Student: Which surface of the target, a putative gamma-glutamylcyclotransferase, does this antibody Fv cover?

The target sequence is: MNRLFVYGTLCPNRENAHILGEIGGEWQQAFVHGTVHILDWGPDQGLPAIVLNEADPLVEGYLFSTEKLEQNWQMLDDFEGMQYQRAIVDVTLATGETIQAWTYVMKACDSNH

The starting design is: VH: QVQLQESGPGLVKPSETLSLTCTVSGFSISDFLIHWVRQAPGKGLEWLGVINSDGRTEYNTPFTSRLTISVDTSKNQFSLKLSSVTAADTAVYYCARLNERILDHWGQGTLVTVSS VL: EIVLTQSPDFQSVTPKEKVTITCRASQSVYGGLHWYQQKPDQSPKLLIKHASTLESGIPSRFSGSGSGTDFTLTINSLEAEDAATYYCQQSKNMPVTFGQGTKLEIK

Structure prediction before any mutation:
Amino acid sequence: MNRLFVYGTLCPNRENAHILGEIGGEWQQAFVHGTVHILDWGPDQGLPAIVLNEADPLVEGYLFSTEKLEQNWQMLDDFEGMQYQRAIVDVTLATGETIQAWTYVMKACDSNH
Amino acid sequence: QVQLQESGPGLVKPSETLSLTCTVSGFSISDFLIHWVRQAPGKGLEWLGVINSDGRTEYNTPFTSRLTISVDTSKNQFSLKLSSVTAADTAVYYCARLNERILDHWGQGTLVTVSS
Amino acid sequence: EIVLTQSPDFQSVTPKEKVTITCRASQSVYGGLHWYQQKPDQSPKLLIKHASTLESGIPSRFSGSGSGTDFTLTINSLEAEDAATYYCQQSKNMPVTFGQGTKLEIK
């Protein structure tokens, strides 16, 4: 799957936009159902992390598409680090069409006691 | 205006507990992590640990048995206790605010001397 | 743990010279490396964030470059007030780590 939904610092005109910009691909506005939390711990404290839930309102973001993602998933996983994990999501396009993509979500931790 | 200020005794005897406070103002403590860093005279910076406003902590491995970091949210105060001190614990102690991976504001530091 | 190694440990410099300090990480921190200046008896002061972004109020003679594992801090025309110790820092992973420091002195 050669699509990544982003909603945080990887977005165009954000602090880490260069990560995807160096890969190169096509951008379009997109939406997913979920709730964005602001991380309160760890190296990524203060950054957004989504919890996906089909019952939640739409969250606006961007869909990044390129075949070059196949060679870059390990780098992207390493960049996102220990507080995020990659998950499949149904993305709603501006046209109303639904398509599947990867996105980085809040990591479910064994120590969530 | 963001401010962090360390305070505590300047002199601690060997084997006793070093106790410091960091009082903060100018930001909501629920939005940021507070880190503790120390610097022995003439040496580099050494990370000690971190706390959030809920009291969750993480300590650098060499200190896990001796270090306690805590918070009093009603006073905007963070506390550090280091037990069983030796001369090797003589240092300037800093608190600093983490904002999106950056320690963007530091206290002035307080020197603690461990002397027999 | 990510180890940061600075070079050189010490440099004696003449005003108006160009000074280059390097920091190498034991594993990639991508762009997540920051530079601090510390003058005697002062706390560290943020100079460069995210490898290359100048912090507000920092003179334009300071610049940073690099990504991944190899980073450089440059002072393009050294002034006497730049005599200090310089540290690189990462917080991509816990624990937060610092380089060992580079001390600049004026000849």
């Amino acid at each position: 799957m050669n699509r990544l939904f982003v909603y945080g610092t990887l977005c165009p005109n954000r602090e880490n936009a260069h990560i995807l910009g160096e890969i190169g691909g096509e951008w379009q506005q997109a939406f997913v159902h979920g709730t964005v939390h602001i991380l309160d711990w760890g190296p990524d404290q203060g950054l957004p992390a989504i919890v996906l839930n089909e019952a939640d309102p739409l969250v606006e973001g961007y869909l990044f598409s390129t075949e070059k993602l196949e060679q870059n998933w390990q780098m992207l996983d390493d960049f996102e680090g220990m507080q995020y994990q990659r998950a499949i999501v149904d993305v709603t396009l501006a046209t109303g069409e639904t398509i599947q993509a990867w996105t980085y979500v809040m990591k479910a931790c064994d120590s969530n006691h | 205006q963001v401010q962090l200020q360390e305070s505590g005794p300047g002199l601690v005897k060997p084997s006793e507990t070093l106790s410091l406070t960091c009082t903060v103002s100018g930001f909501s403590i629920s939005d940021f992590l507070i880190h503790w860093v120390r610097q022995a005279p003439g040496k580099g910076l050494e990370w000690l640990g971190v706390i959030n406003s809920d009291g969750r902590t993480e300590y650098n491995t060499p200190f896990t048995s001796r270090l306690t970091i805590s918070v009093d949210t009603s006073k905007n105060q963070f506390s550090l206790k280091l037990s069983s001190v030796t001369a090797a614990d003589t240092a300037v102690y800093y608190c600093a605010r983490l904002n999106e991976r950056i320690l963007d504001h530091w206290g002035q530091g307080t020197l603690v001397t461990v002397s027999s | 743990e990510i180890v940061l190694t600075q070079s050189p440990d010490f440099q004696s410099v003449t005003p108006k010279e160009k000074v280059t300090i390097t920091c190498r990480a034991s594993q990639s921190v991508y762009g997540g490396l920051h530079w601090y200046q510390q003058k005697p008896d002062q706390s560290p002061k943020l100079l460069i964030k995210h490898a290359s972004t100048l912090e507000s109020g920092i003179p334009s003679r300071f610049s940073g470059s690099g990504s991944g594992t190899d980073f450089t801090l440059t002072i393009n025309s050294l002034e006497a007030e730049d005599a200090a110790t310089y540290y690189c820092q990462q917080s991509k992973n816990m624990p937060v780590t610092f380089g060992q420091g580079t001390k600049l002195e004026i000849k």

Tutor: It covers the target's loop from Asp40 to Gln45, mostly with its heavy chain, while the light chain also reaches a helical patch of Met75, Asp78 and Phe79. All structures and binding effects here are computed, and none has been checked by experiment. Antibody residues carry H: or L: for the heavy or light chain and are numbered sequentially along each; target residues have no prefix.

Student: What does L:M94F do?

Tutor: L:Met94, in the third light-chain binding loop, rests against Pro43. The mutation is computed to be favorable and is kept. Phenylalanine covers both Gly42 and Pro43, probably because a flat ring fits well against proline and the exposed backbone of glycine.

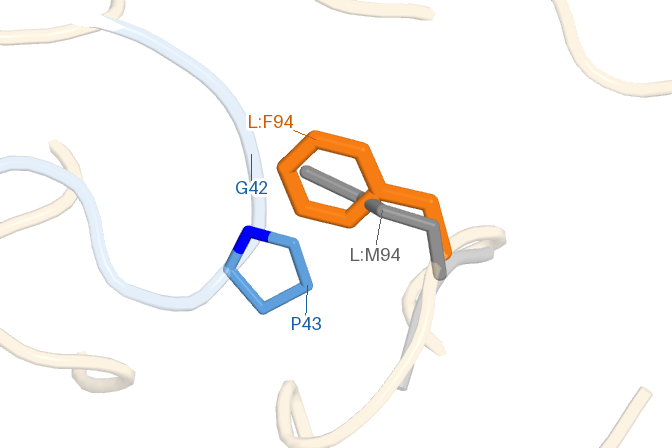
L:M94F is shown beside Gly42 and Pro43, with the old side chain gray, the new one orange and target residues blue. The close-ups each come from a single predicted structure, whose polar contacts are dashed; the discussion ignores those that don't recur across predictions.

Student: And H:F32Y, on that background?

Tutor: H:Phe32, in the first heavy-chain loop, only grazes Gln45. The modelled interaction is about the same, so phenylalanine stays. Tyrosine makes the same marginal contact, and its hydroxyl appears to add nothing useful.

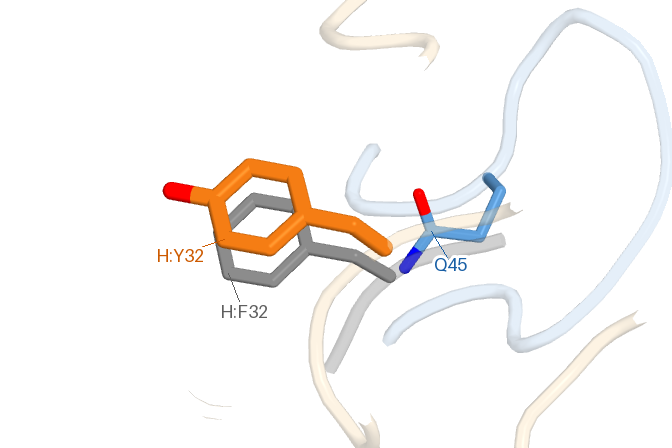
H:F32Y is shown with the target's Gln45.

Student: What about H:R56L?

Tutor: H:Arg56, in the second heavy-chain loop, lies against Trp41 and His113. The change is computed to be neutral and is not kept. Leucine touches both residues too, suggesting that the positive charge is dispensable here.

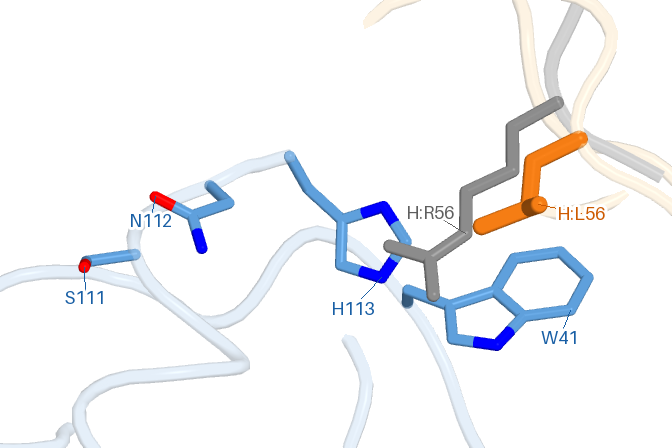
H:R56L is shown with the target's Trp41 and His113.

Student: How does H:D54K + L:S91G fare?

Tutor: H:Asp54, in the second heavy-chain loop, sits near another negative charge, Asp40, while L:Ser91, in the third light-chain loop, brushes Pro43. The modelled interaction gets stronger, and both mutations join the best design so far. H:Lys54 forms a salt bridge with Asp40, and L:Gly91 still hardly meets Pro43. Turning repulsion into attraction is a plausible reason, but neither mutation is tried alone, so the credit belongs to the pair.

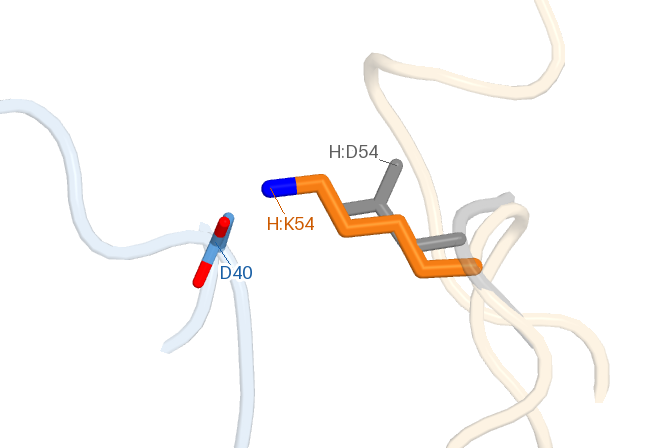
H:D54K is shown with the target's Asp40.

Student: What happens with H:L98D?

Tutor: H:Leu98, in the third heavy-chain loop, lightly touches Gly42 and Gln45. This mutation is computed to be unfavorable and is dropped. Aspartate keeps only a faint contact with Gln45. Some contacts form elsewhere, but H:Glu100 leaves Leu47 and L:Tyr30 loses a hydrogen bond to Asp78. A negative charge may be costly so near an acidic target loop.

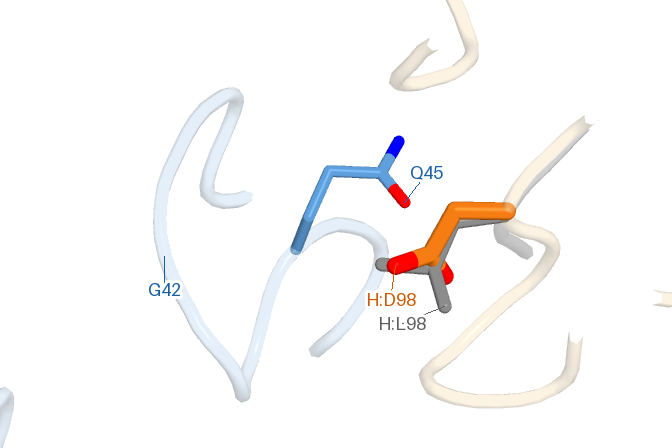
H:L98D is shown with the target's Gly42 and Gln45.

Student: And the trial of L:F94I?

Tutor: L:Phe94 lies over Gly42 and Pro43. With isoleucine the modelled interaction gets weaker, so the ring stays. Isoleucine reaches the same two residues, but contacts shift elsewhere, including a backbone hydrogen bond to Gln45 that passes from H:Asp31 to H:Ser30. Since methionine also does worse than phenylalanine, aromatic shape seems to matter beyond being hydrophobic.

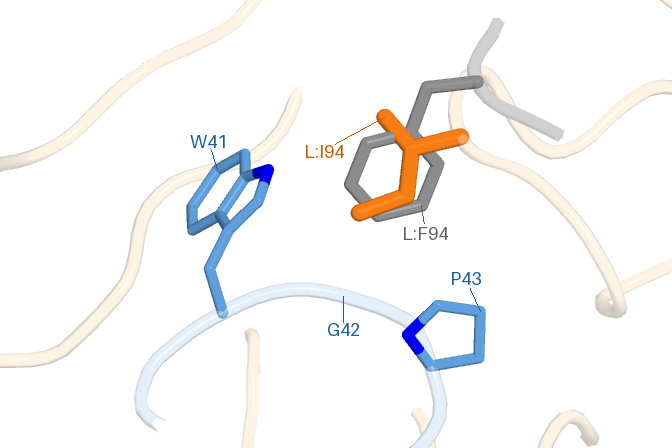
L:F94I is shown near Trp41, Gly42 and Pro43, with the old binder laid onto the new pose.

Student: What comes of H:D31T + H:I102L?

Tutor: H:Asp31, in the first heavy-chain loop, hydrogen-bonds to Gln45 through its backbone; H:Ile102, in the third, has no lasting target contact. The prediction is essentially unchanged, and neither mutation is kept. Threonine preserves the bond, as a backbone contact allows, and leucine likewise finds no steady partner.

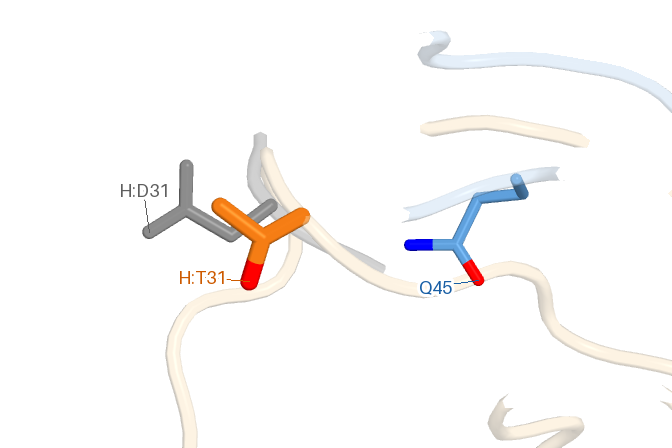
H:D31T is shown with the target's Gln45.

Student: How about L:G31S?

Tutor: L:Gly31, in the first light-chain loop, just reaches His18. The modelled interaction holds level, so glycine remains. Serine skims Asn16 and His18, perhaps too lightly to matter, while the contacts of H:Arg56 with His113 and L:Tyr30 with Ile19 disappear.

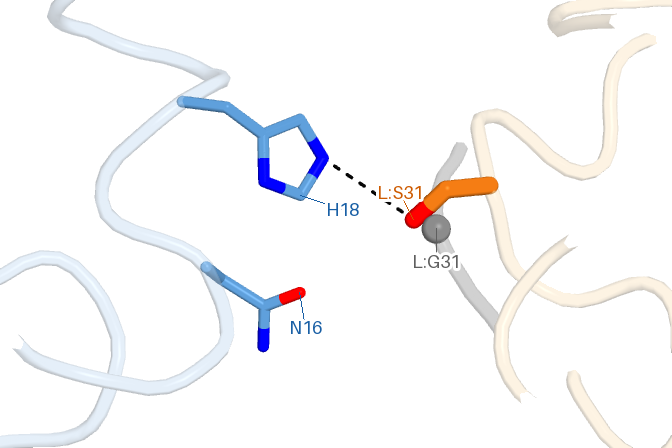
L:G31S is shown with the target's Asn16 and His18.

Student: What does H:R56W give?

Tutor: In the best design so far, H:Arg56 still leans on Trp41 and His113. Tryptophan is computed to be unfavorable and is set aside. It keeps both partners, and H:Arg101 gains contact with Pro43, so the contacts don't explain the loss. Given that leucine is tolerated, the rigid bulk may be awkward here.

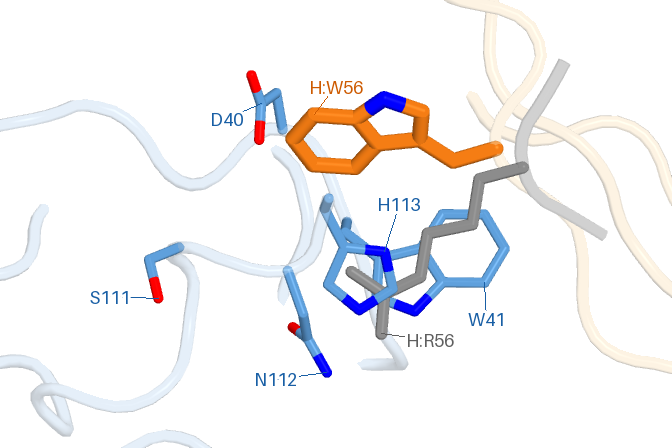
H:R56W is shown with the target's Asp40, Trp41 and His113.

Student: And H:L98Q?

Tutor: H:Leu98 has only its glancing contacts with Gly42 and Gln45. The modelled interaction gets stronger, and glutamine is carried forward. It hydrogen-bonds to the backbone of Gly42 and Pro43, which apparently outweighs contacts lost by H:Arg56 and L:Tyr30. Its neutral amide can donate hydrogen bonds, unlike leucine or a charged aspartate, and that may explain the preference.

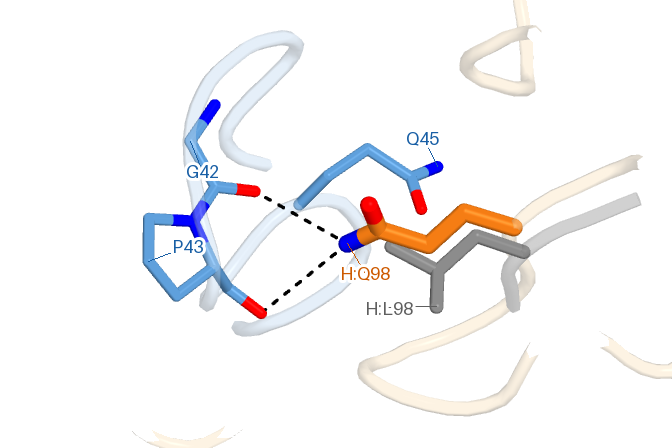
H:L98Q is shown with the target's Gly42, Pro43 and Gln45.

Student: What is the effect of L:G32F?

Tutor: L:Gly32, in the first light-chain loop, makes no consistent contact with the target. The mutation is computed to be favorable and enters the best design so far. The new ring settles against Phe79, probably filling space that glycine leaves empty. H:Arg101 also meets Pro43, and L:Tyr30 regains its hydrogen bond to Asp78.

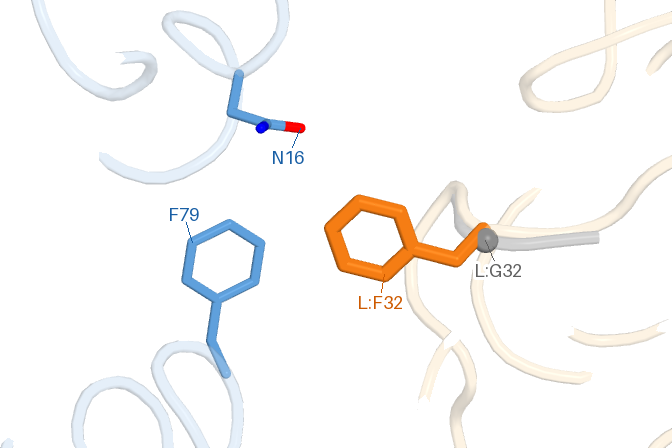
L:G32F is shown with the target's Asn16 and Phe79.

Student: How does H:E100N compare?

Tutor: H:Glu100, in the third heavy-chain loop, touches Gly46 and bonds to Gln45 through its backbone. The result is computed to be neutral, so glutamate stays. Asparagine only brushes Gln45 and Leu47. Either the lost contacts contribute little or removing the charge offsets them.

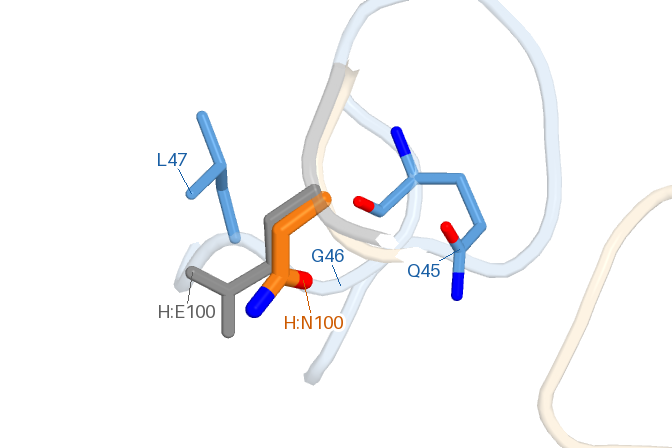
H:E100N is shown with the target's Gln45, Gly46 and Leu47.

Student: What about L:N93P?

Tutor: L:Asn93, in the third light-chain loop, makes slight contact with Pro43. The modelled interaction gets weaker, and asparagine is retained. Proline touches Pro43 just as lightly, but neighboring L:Lys92 loses its hydrogen bond to the Asp78 backbone and its packing against Phe79, meeting Pro43 and Asp44 instead. Proline's restricted backbone may reshape the loop.

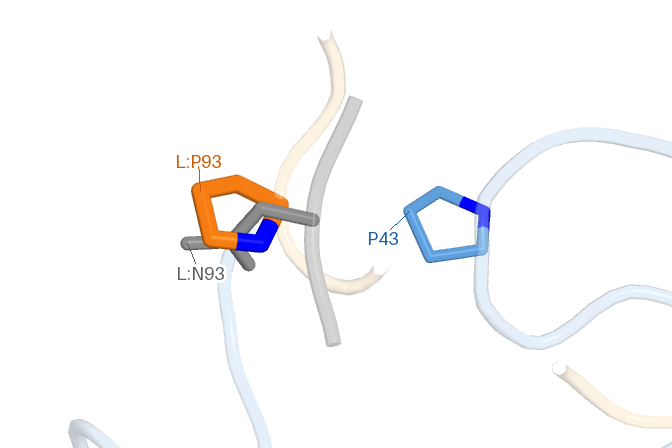
L:N93P is shown with the target's Pro43.

Student: What happens with H:N52R?

Tutor: H:Asn52, in the second heavy-chain loop, hydrogen-bonds to the Asp40 backbone and sits against Trp41. Arginine is computed to be strongly unfavorable and is discarded. The variant cannot be placed reliably on the target, so its contacts are unknown. Possibly the long side chain cannot fit where the small amide does.

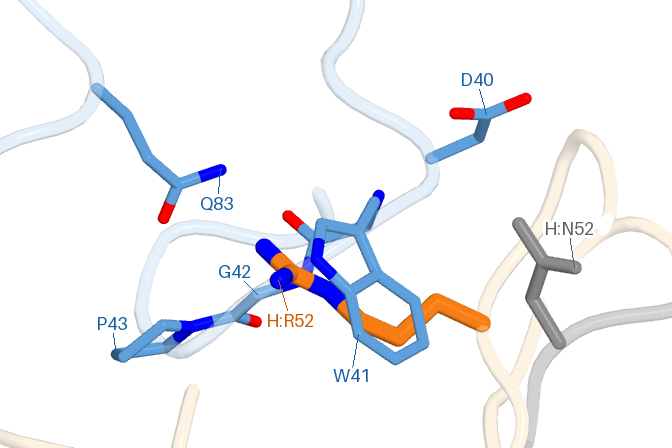
H:N52R is shown near Asp40, Trp41 and Gln83, with the variant laid onto the earlier design's pose.

Student: And H:D31E?

Tutor: H:Asp31 holds Gln45 through a backbone hydrogen bond. The modelled interaction is much as before, and aspartate stays. Glutamate keeps that bond, as threonine does, again suggesting that the side chain is secondary.

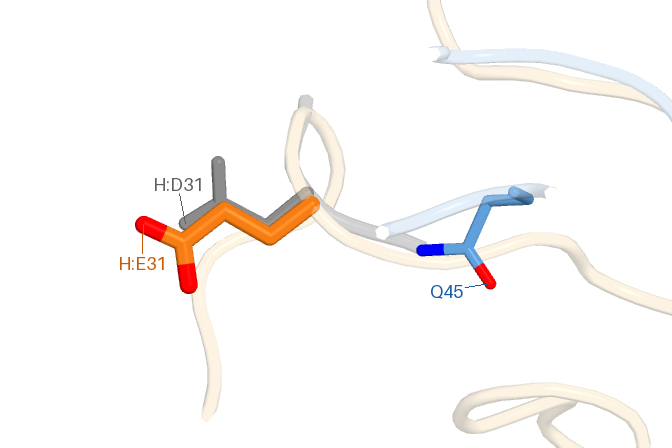
H:D31E is shown with the target's Gln45.

Student: Which design is best overall?

Tutor: The one carrying H:D54K + H:L98Q + L:G32F + L:S91G + L:M94F. Its modelled interaction is far stronger than the starting design's, and its interface is predicted with confidence.

Its sequence is: VH: QVQLQESGPGLVKPSETLSLTCTVSGFSISDFLIHWVRQAPGKGLEWLGVINSKGRTEYNTPFTSRLTISVDTSKNQFSLKLSSVTAADTAVYYCARQNERILDHWGQGTLVTVSS VL: EIVLTQSPDFQSVTPKEKVTITCRASQSVYGFLHWYQQKPDQSPKLLIKHASTLESGIPSRFSGSGSGTDFTLTINSLEAEDAATYYCQQGKNFPVTFGQGTKLEIK

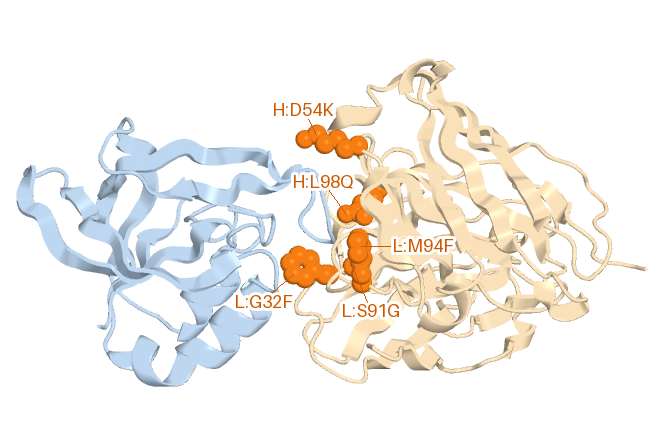
The whole final complex is shown with the target pale blue, the binder pale orange and side chains that differ from the start as orange spheres.

Student: So what does this target want from a binder?

Tutor: Along the target's loop, the predictions favor an aromatic ring at L:94 over Gly42 and Pro43, a neutral hydrogen-bond donor at H:98 for their backbone, and a small amide at H:52 beside Asp40 and Trp41. Positive side chains complement the loop's acids: H:Arg101 pairs with Asp44, and H:Lys54, assessed only alongside L:Gly91, with Asp40. H:Leu33 and H:Val50, never varied, pack around Trp41.

On the helical patch, they favor a ring at L:32 against Phe79, with L:Tyr30 and L:Lys92 holding Asp78 and Phe79. The substitutions tried at H:31, H:32, H:100, H:102 and L:31 make little computed difference. The predictions argue against aspartate at H:98, isoleucine at L:94, tryptophan at H:56, proline at L:93 and, above all, arginine at H:52.